User: How does a small helical binder hold on to a site lined largely with greasy side chains, where shape has to do much of the recognizing? The target is carbon monoxide dehydrogenase subunit G from Bacillaceae.

Target sequence: MLKYGGEYTIKLPREEVWKFITDPHKVVPCVPDLIESNIEGDNRFQVIVKVGIGPVRGKFKLECELSPIEPGAVMAMLIKGGGMGSGVEMNAEVKLSDTDDGTLLKWECEGAISGPIASLGGRLIDNQAKKIIQQVFENLEKAFASV

Starting binder: PSAAEIAKAQSVYVLIILETKFLIRVNFRLKKNNDDGDGGGDKTEKIIEEAIEEMKGEFKKFLEKLVKRLKKENQ

Reply: It has to bury nonpolar surface without crowding it or stranding polar groups. This 75-residue minibinder lays its first helix across the target's strands and its second mainly against a target helix. Every structure and binding effect described here is computed, not measured.

User: Binder Glu5 touches target Ile10, Lys11 and Leu12 and hydrogen-bonds to the Lys11 backbone, while Leu15 meets Trp107, Phe137 and Leu140. Could E5Y/L15V cost the binder some grip?

Reply: Yes, the predicted grip loosens, so the start remains the incumbent, the design to beat. Tyr5 keeps its neighbors but loses the hydrogen bond, and Val15 trades Leu140 for Ile133. Either mutation could be responsible.

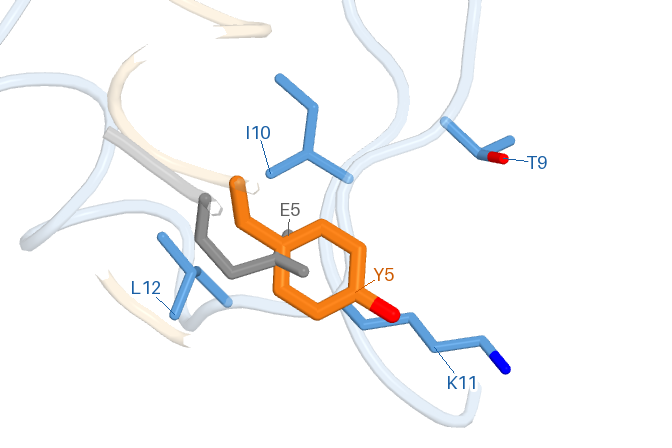
E5Y beside target Ile10, Lys11 and Leu12, with the old side chain gray, the new one orange and target residues blue. In every panel, a dashed line is a polar contact in that particular model; the description keeps to bonds found in a majority of the models.

User: Binder Val26, in the first helix, rests on target Ile113 and Ile125. Would V26F be a gain or a loss?

Reply: A large predicted loss. Phe26 only grazes Ile125, and the binder shifts. The ring probably cannot fit where the compact valine sits.

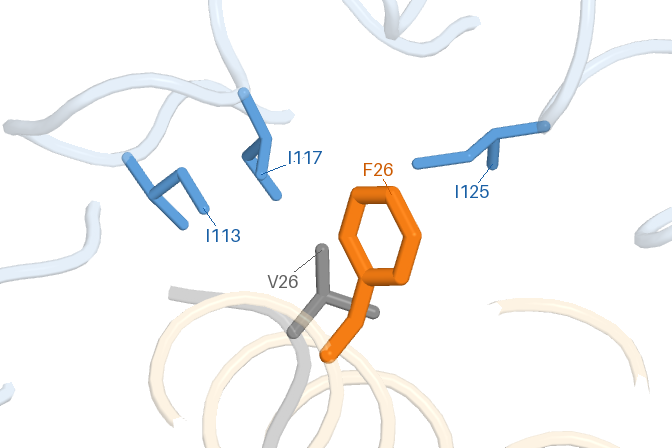
V26F with target Ile113, Ile117 and Ile125.

User: Is it true that E5P, replacing the glutamate bonded to target Lys11, would leave binding unaffected?

Reply: No, predicted binding drops. Pro5 touches only Leu12. Both substitutions here give up the backbone hydrogen bond, which suggests that it matters.

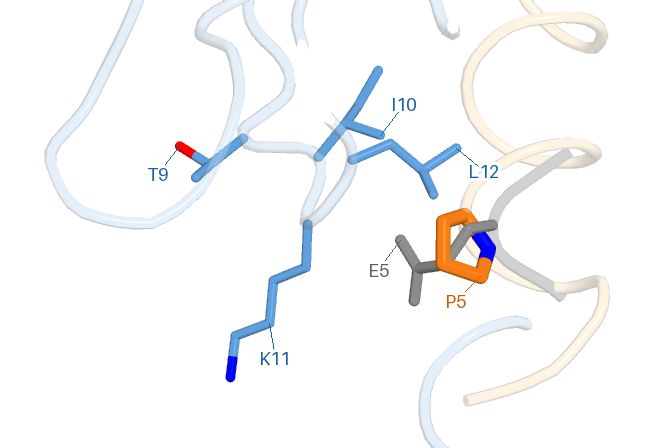
E5P with target Ile10, Lys11 and Leu12.

User: Binder Lys8 hydrogen-bonds to the target's Thr9 backbone and touches Ile10 and Phe144; Glu45, in the second helix, touches Leu124. Evaluate K8V/E45Y: better, worse or equivalent?

Reply: A far worse binder in the prediction, with no reliable placement on the target. That leaves no new contacts to read and no way to divide the blame.

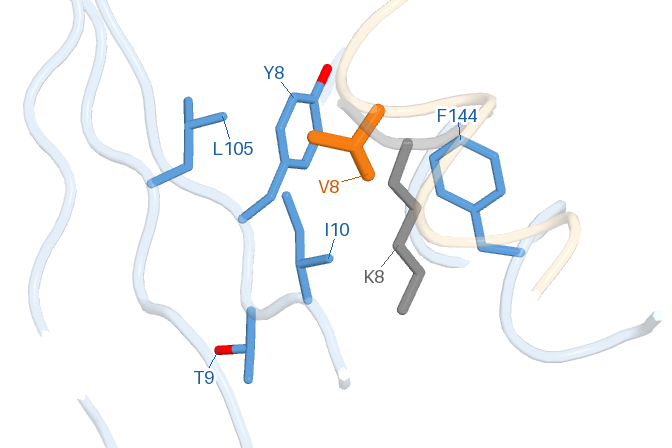
K8V, laid onto the earlier design's pose, with target Tyr8, Thr9, Ile10 and Phe144.

User: Binder Asn27 lies against target Val88 and Ile113, and Leu30 just brushes Ile117. Could N27Q/L30A weaken the hold?

Reply: No, the modelled hold stays about as before. Gln27 bonds to the Gly87 backbone and Ala30 settles against Ile117, perhaps offsetting packing lost elsewhere. Neither mutation is kept.

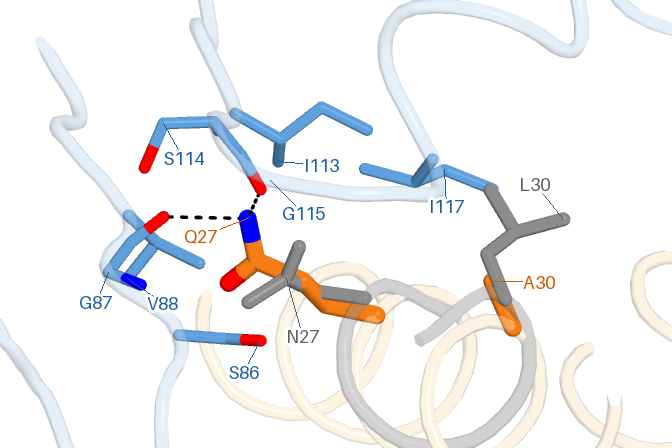
N27Q/L30A with target Gly87, Val88, Ile113 and Ile117.

User: Would K8F alone, replacing the lysine beside target Thr9, Ile10 and Phe144, be a gain or a loss?

Reply: A large predicted loss, and the complex has no trustworthy arrangement. Lysine offers a slim, flexible chain and a hydrogen-bonding tip. Phenylalanine, like valine, offers neither, which may explain the result.

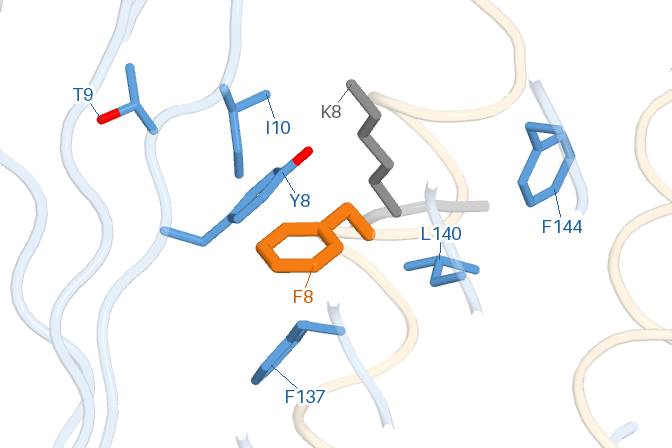
K8F with target Tyr8, Thr9, Ile10 and Phe144.

User: Binder Ile24 sits on target Phe60 and Val88, and Asn27 on Val88 and Ile113. Is it true that I24K/N27S would make no difference?

Reply: No, predicted binding falls sharply, and no dependable pose emerges. Burying a charge among nonpolar residues is the likely cost, though the serine could contribute.

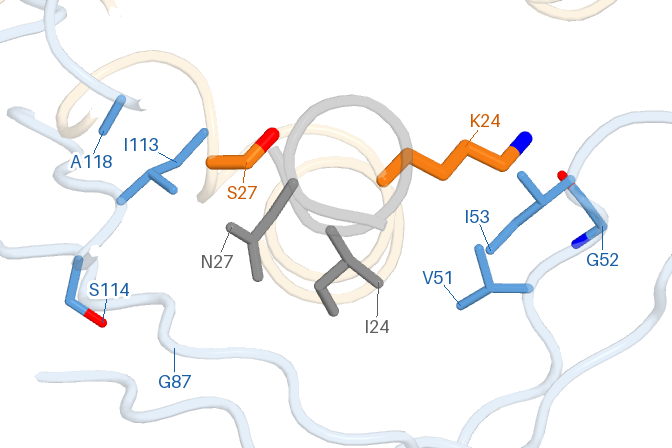
I24K/N27S, laid onto the earlier design's pose, with target Val51, Ile53, Gly87 and Ile113.

User: Binder Arg29 leans on target Ile53. How does R29V compare with the incumbent?

Reply: Roughly equivalent in the model, so it is not adopted. Val29 still touches Ile53, although the binder shifts. That contact apparently needs no positive charge.

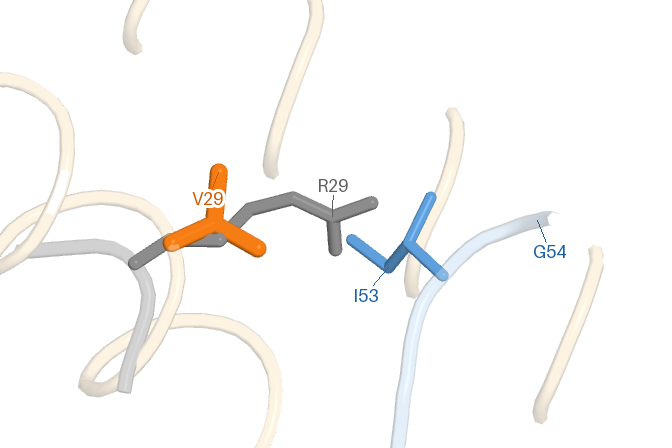
R29V with target Ile53 and Gly54.

User: Binder Lys8 and second-helix Leu66 both touch target Phe144. Could K8M/L66G cost some grip?

Reply: Yes, the computed grip loosens. Met8 meets Tyr8 and Leu140 and makes a backbone hydrogen bond to Tyr8, but the Thr9 bond is gone. Gly66 hardly reaches Phe144, and glycine tends to destabilize helices, so both mutations are suspects.

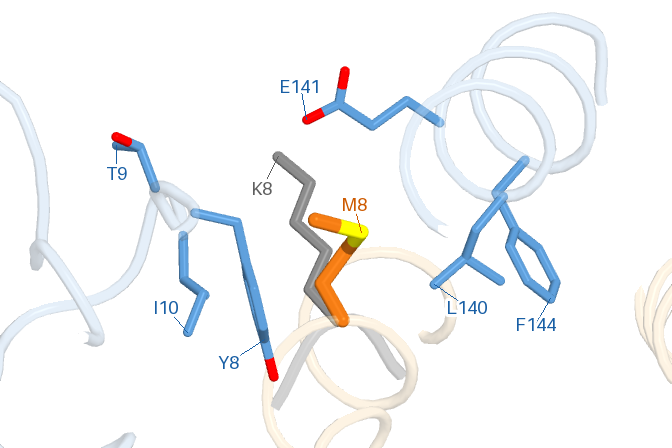
K8M with target Tyr8, Thr9, Leu140 and Phe144.

User: Binder Ile16 nestles against Ala92 and Trp107 on the target's strands. Is I16K a gain or a loss?

Reply: A predicted loss. Lys16 reaches Met77, Ile79 and Trp107, and the pose moves. None of these can pair with its charge, which probably makes burial costly.

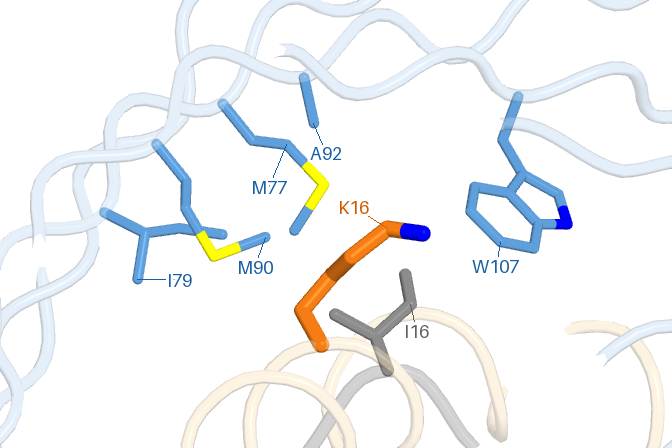
I16K with target Met77, Ile79, Ala92 and Trp107.

User: Binder Phe28 touches target Ile53. Is it true that F28H would leave binding unaffected?

Reply: Yes, essentially, in the prediction. His28 keeps Ile53 and adds Met84 as the binder shifts. A more polar ring seems acceptable here, but the incumbent stays.

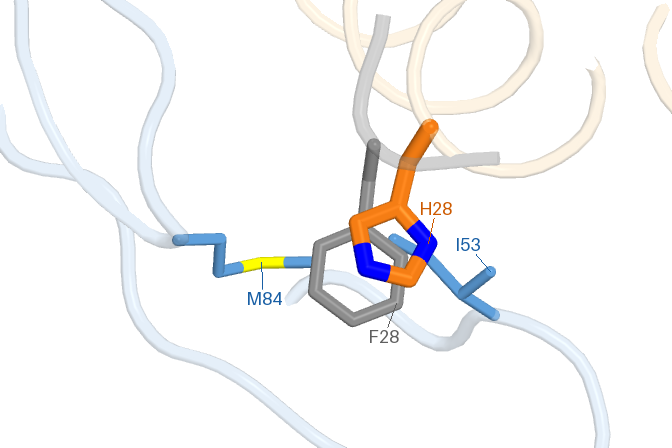
F28H with target Ile53 and Met84.

User: Binder Glu54, in the second helix, hydrogen-bonds to the backbone of target Gly54. Evaluate E54V.

Reply: A worse binder, as modelled. Val54 makes no lasting target contact. Its side chain cannot hydrogen-bond and suits a helix less well, and either could explain the drop.

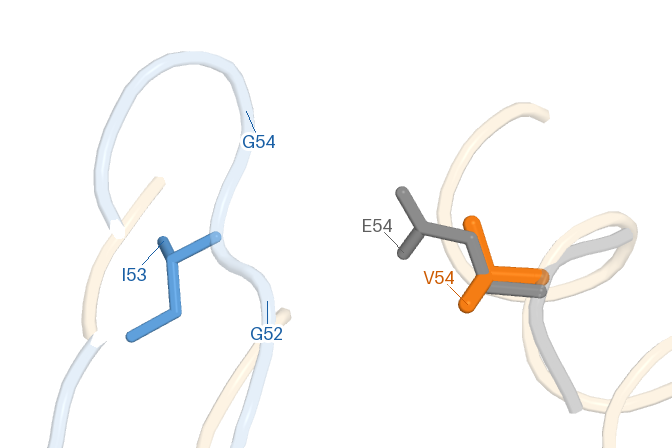
E54V with target Gly52, Ile53 and Gly54.

User: Could I24F, changing the binder residue on target Phe60 and Val88, loosen the grip?

Reply: No, the predicted grip is about the same, and Ile24 stays. Phe24 touches Ile53, Phe60, Gly83, Met84 and Ser86, while some packing elsewhere disappears. The site seems to have room for a larger nonpolar group without rewarding it.

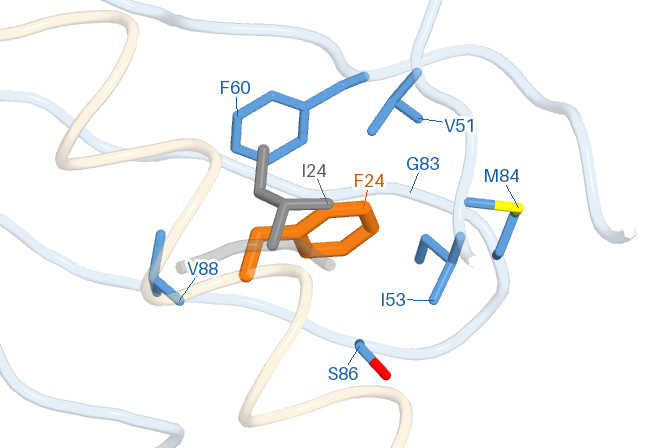
I24F with target Ile53, Phe60, Met84 and Ser86.

User: Binder Gln10 rests against target Cys30. Would Q10I be a gain or a loss?

Reply: A computed loss. Ile10 of the binder keeps Cys30 and adds Lys26, so the local contacts do not explain it. Elsewhere, binder Lys8 loses its Thr9 bond, which may contribute.

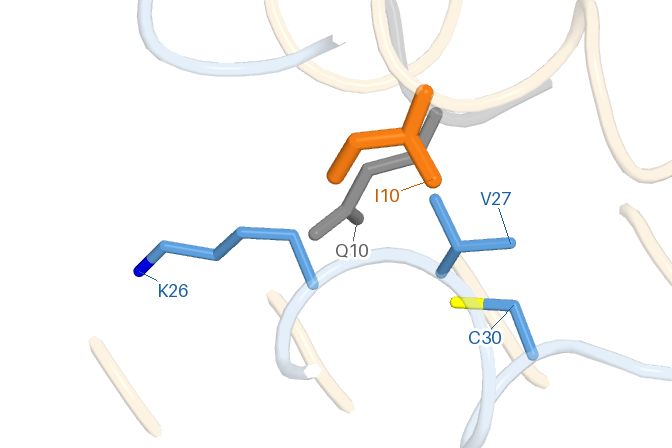
Q10I with target Lys26, Val27 and Cys30.

User: Binder Leu23 contacts target Leu2, Val88 and Gly111. Is it true that L23F would leave binding unchanged?

Reply: No, predicted binding rises, and this candidate becomes the incumbent. Phe23 lies against Met90, Gly111, Ala112 and Ile113. Glycine has no side chain, so it plausibly leaves a hollow in the strand surface that a flat ring fills better than leucine.

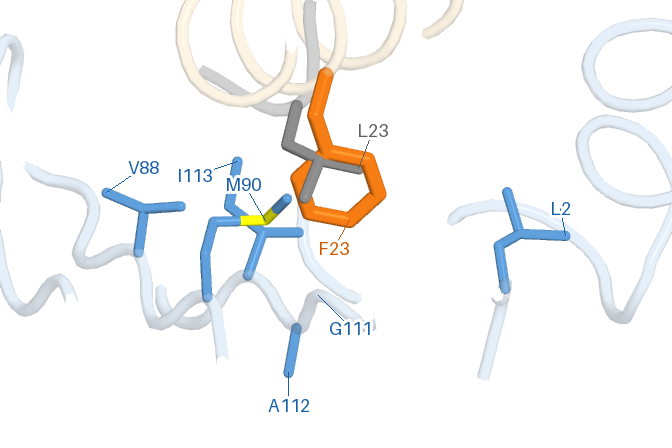
L23F with target Met90, Gly111, Ala112 and Ile113.

User: In this incumbent, binder Phe22 touches target Ile133, and Glu64 has no consistent target contact. Evaluate F22Y/E64Y.

Reply: A much worse binder by prediction, with no credible docked structure. The added hydroxyl at position 22 may be unwelcome in nonpolar surroundings, but Tyr64 cannot be ruled out.

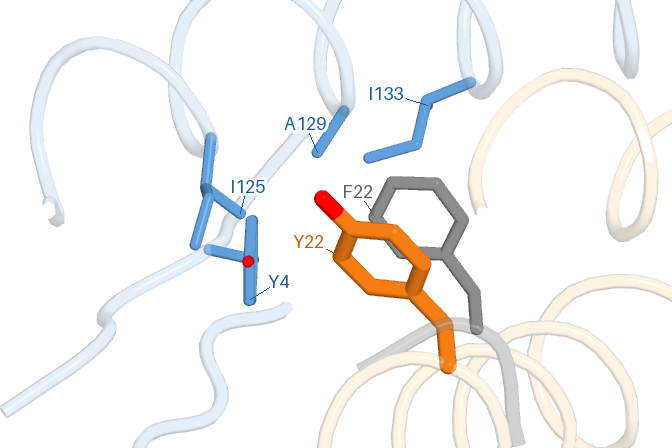
F22Y with target Tyr4, Ile125, Ala129 and Ile133.

User: Binder Thr20 now meets target Leu62, Ile79 and Met90. Could T20W cost some grip?

Reply: Yes, the modelled grip weakens. Trp20 keeps those neighbors, adds Phe60, Gly81, Gly82 and Val88, and bonds to the Val88 backbone. However, binder Glu19 loses its hydrogen bond to Trp107 and Phe23 leaves Gly111. The bulky ring probably disturbs the fit on either side.

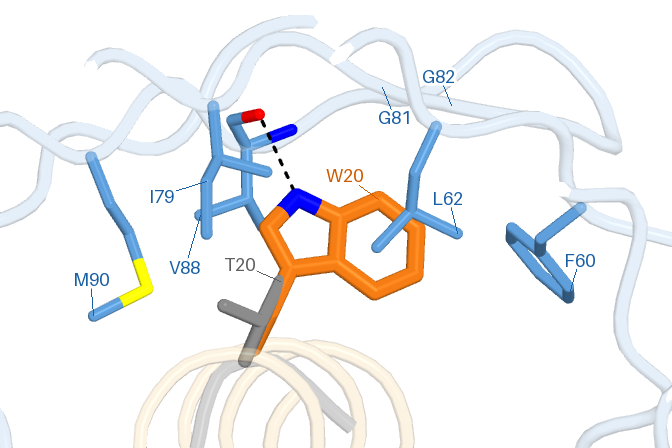
T20W with target Phe60, Leu62, Ile79, Val88 and Met90.

User: Binder Tyr13 bonds to the target's Ile21 backbone and touches Ile21, Pro24, Leu66 and Met77. The binder's own Leu66 now touches target Cys30. Would Y13M/L66Q be a gain or a loss?

Reply: A predicted gain, so both mutations join L23F in the incumbent. Met13 fits among Pro24, Val27, Phe45 and Met77, and Gln66 hydrogen-bonds to the Lys26 backbone. Flexible methionine may suit that nonpolar pocket, and glutamine the polar rim, but their contributions are not separated.

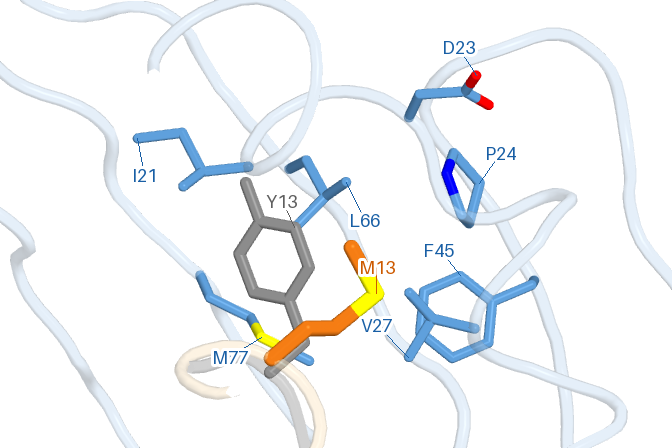
Y13M with target Pro24, Val27, Phe45 and Met77.

User: Which design comes out best overall?

Reply: The one carrying Y13M/L23F/L66Q. It is predicted to bind far better than the start, with a confidently modelled interface.

Final binder: PSAAEIAKAQSVMVLIILETKFFIRVNFRLKKNNDDGDGGGDKTEKIIEEAIEEMKGEFKKFLEKQVKRLKKENQ

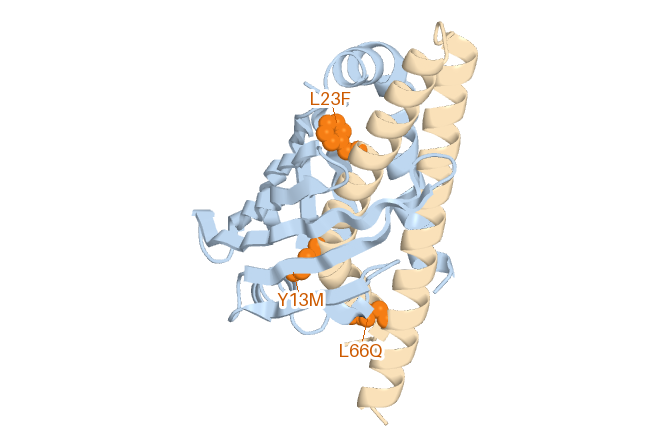
The whole final complex, with the target pale blue, the binder pale orange and side chains that differ from the start as orange spheres.

User: What does this target want from a binder?

Reply: The predictions favor a first helix with a well-fitted nonpolar face. On the binder, that means phenylalanine at 23 over target Gly111, uncharged side chains such as isoleucine at 16 and 24, and modest size at 20 and 26. Methionine at 13 and glutamine at 66 are favored as a pair. Leu15 and Phe22 are worth keeping, though neither was changed alone.

Around that core, they favor polar groups that can reach the target's backbone, especially Glu5 and Lys8. Gln10 and Glu54 also fare better than their branched replacements, although Glu54 has no target contact in the final model. Positions 28 and 29 tolerate some change, as do 27 and 30 together.

The predictions argue against burying lysine in the greasy core, putting large rings at 8, 20 or 26, and trading backbone hydrogen bonds for nonpolar bulk without a matching pocket. Extra contacts appear to help only when the rest of the helix stays well seated.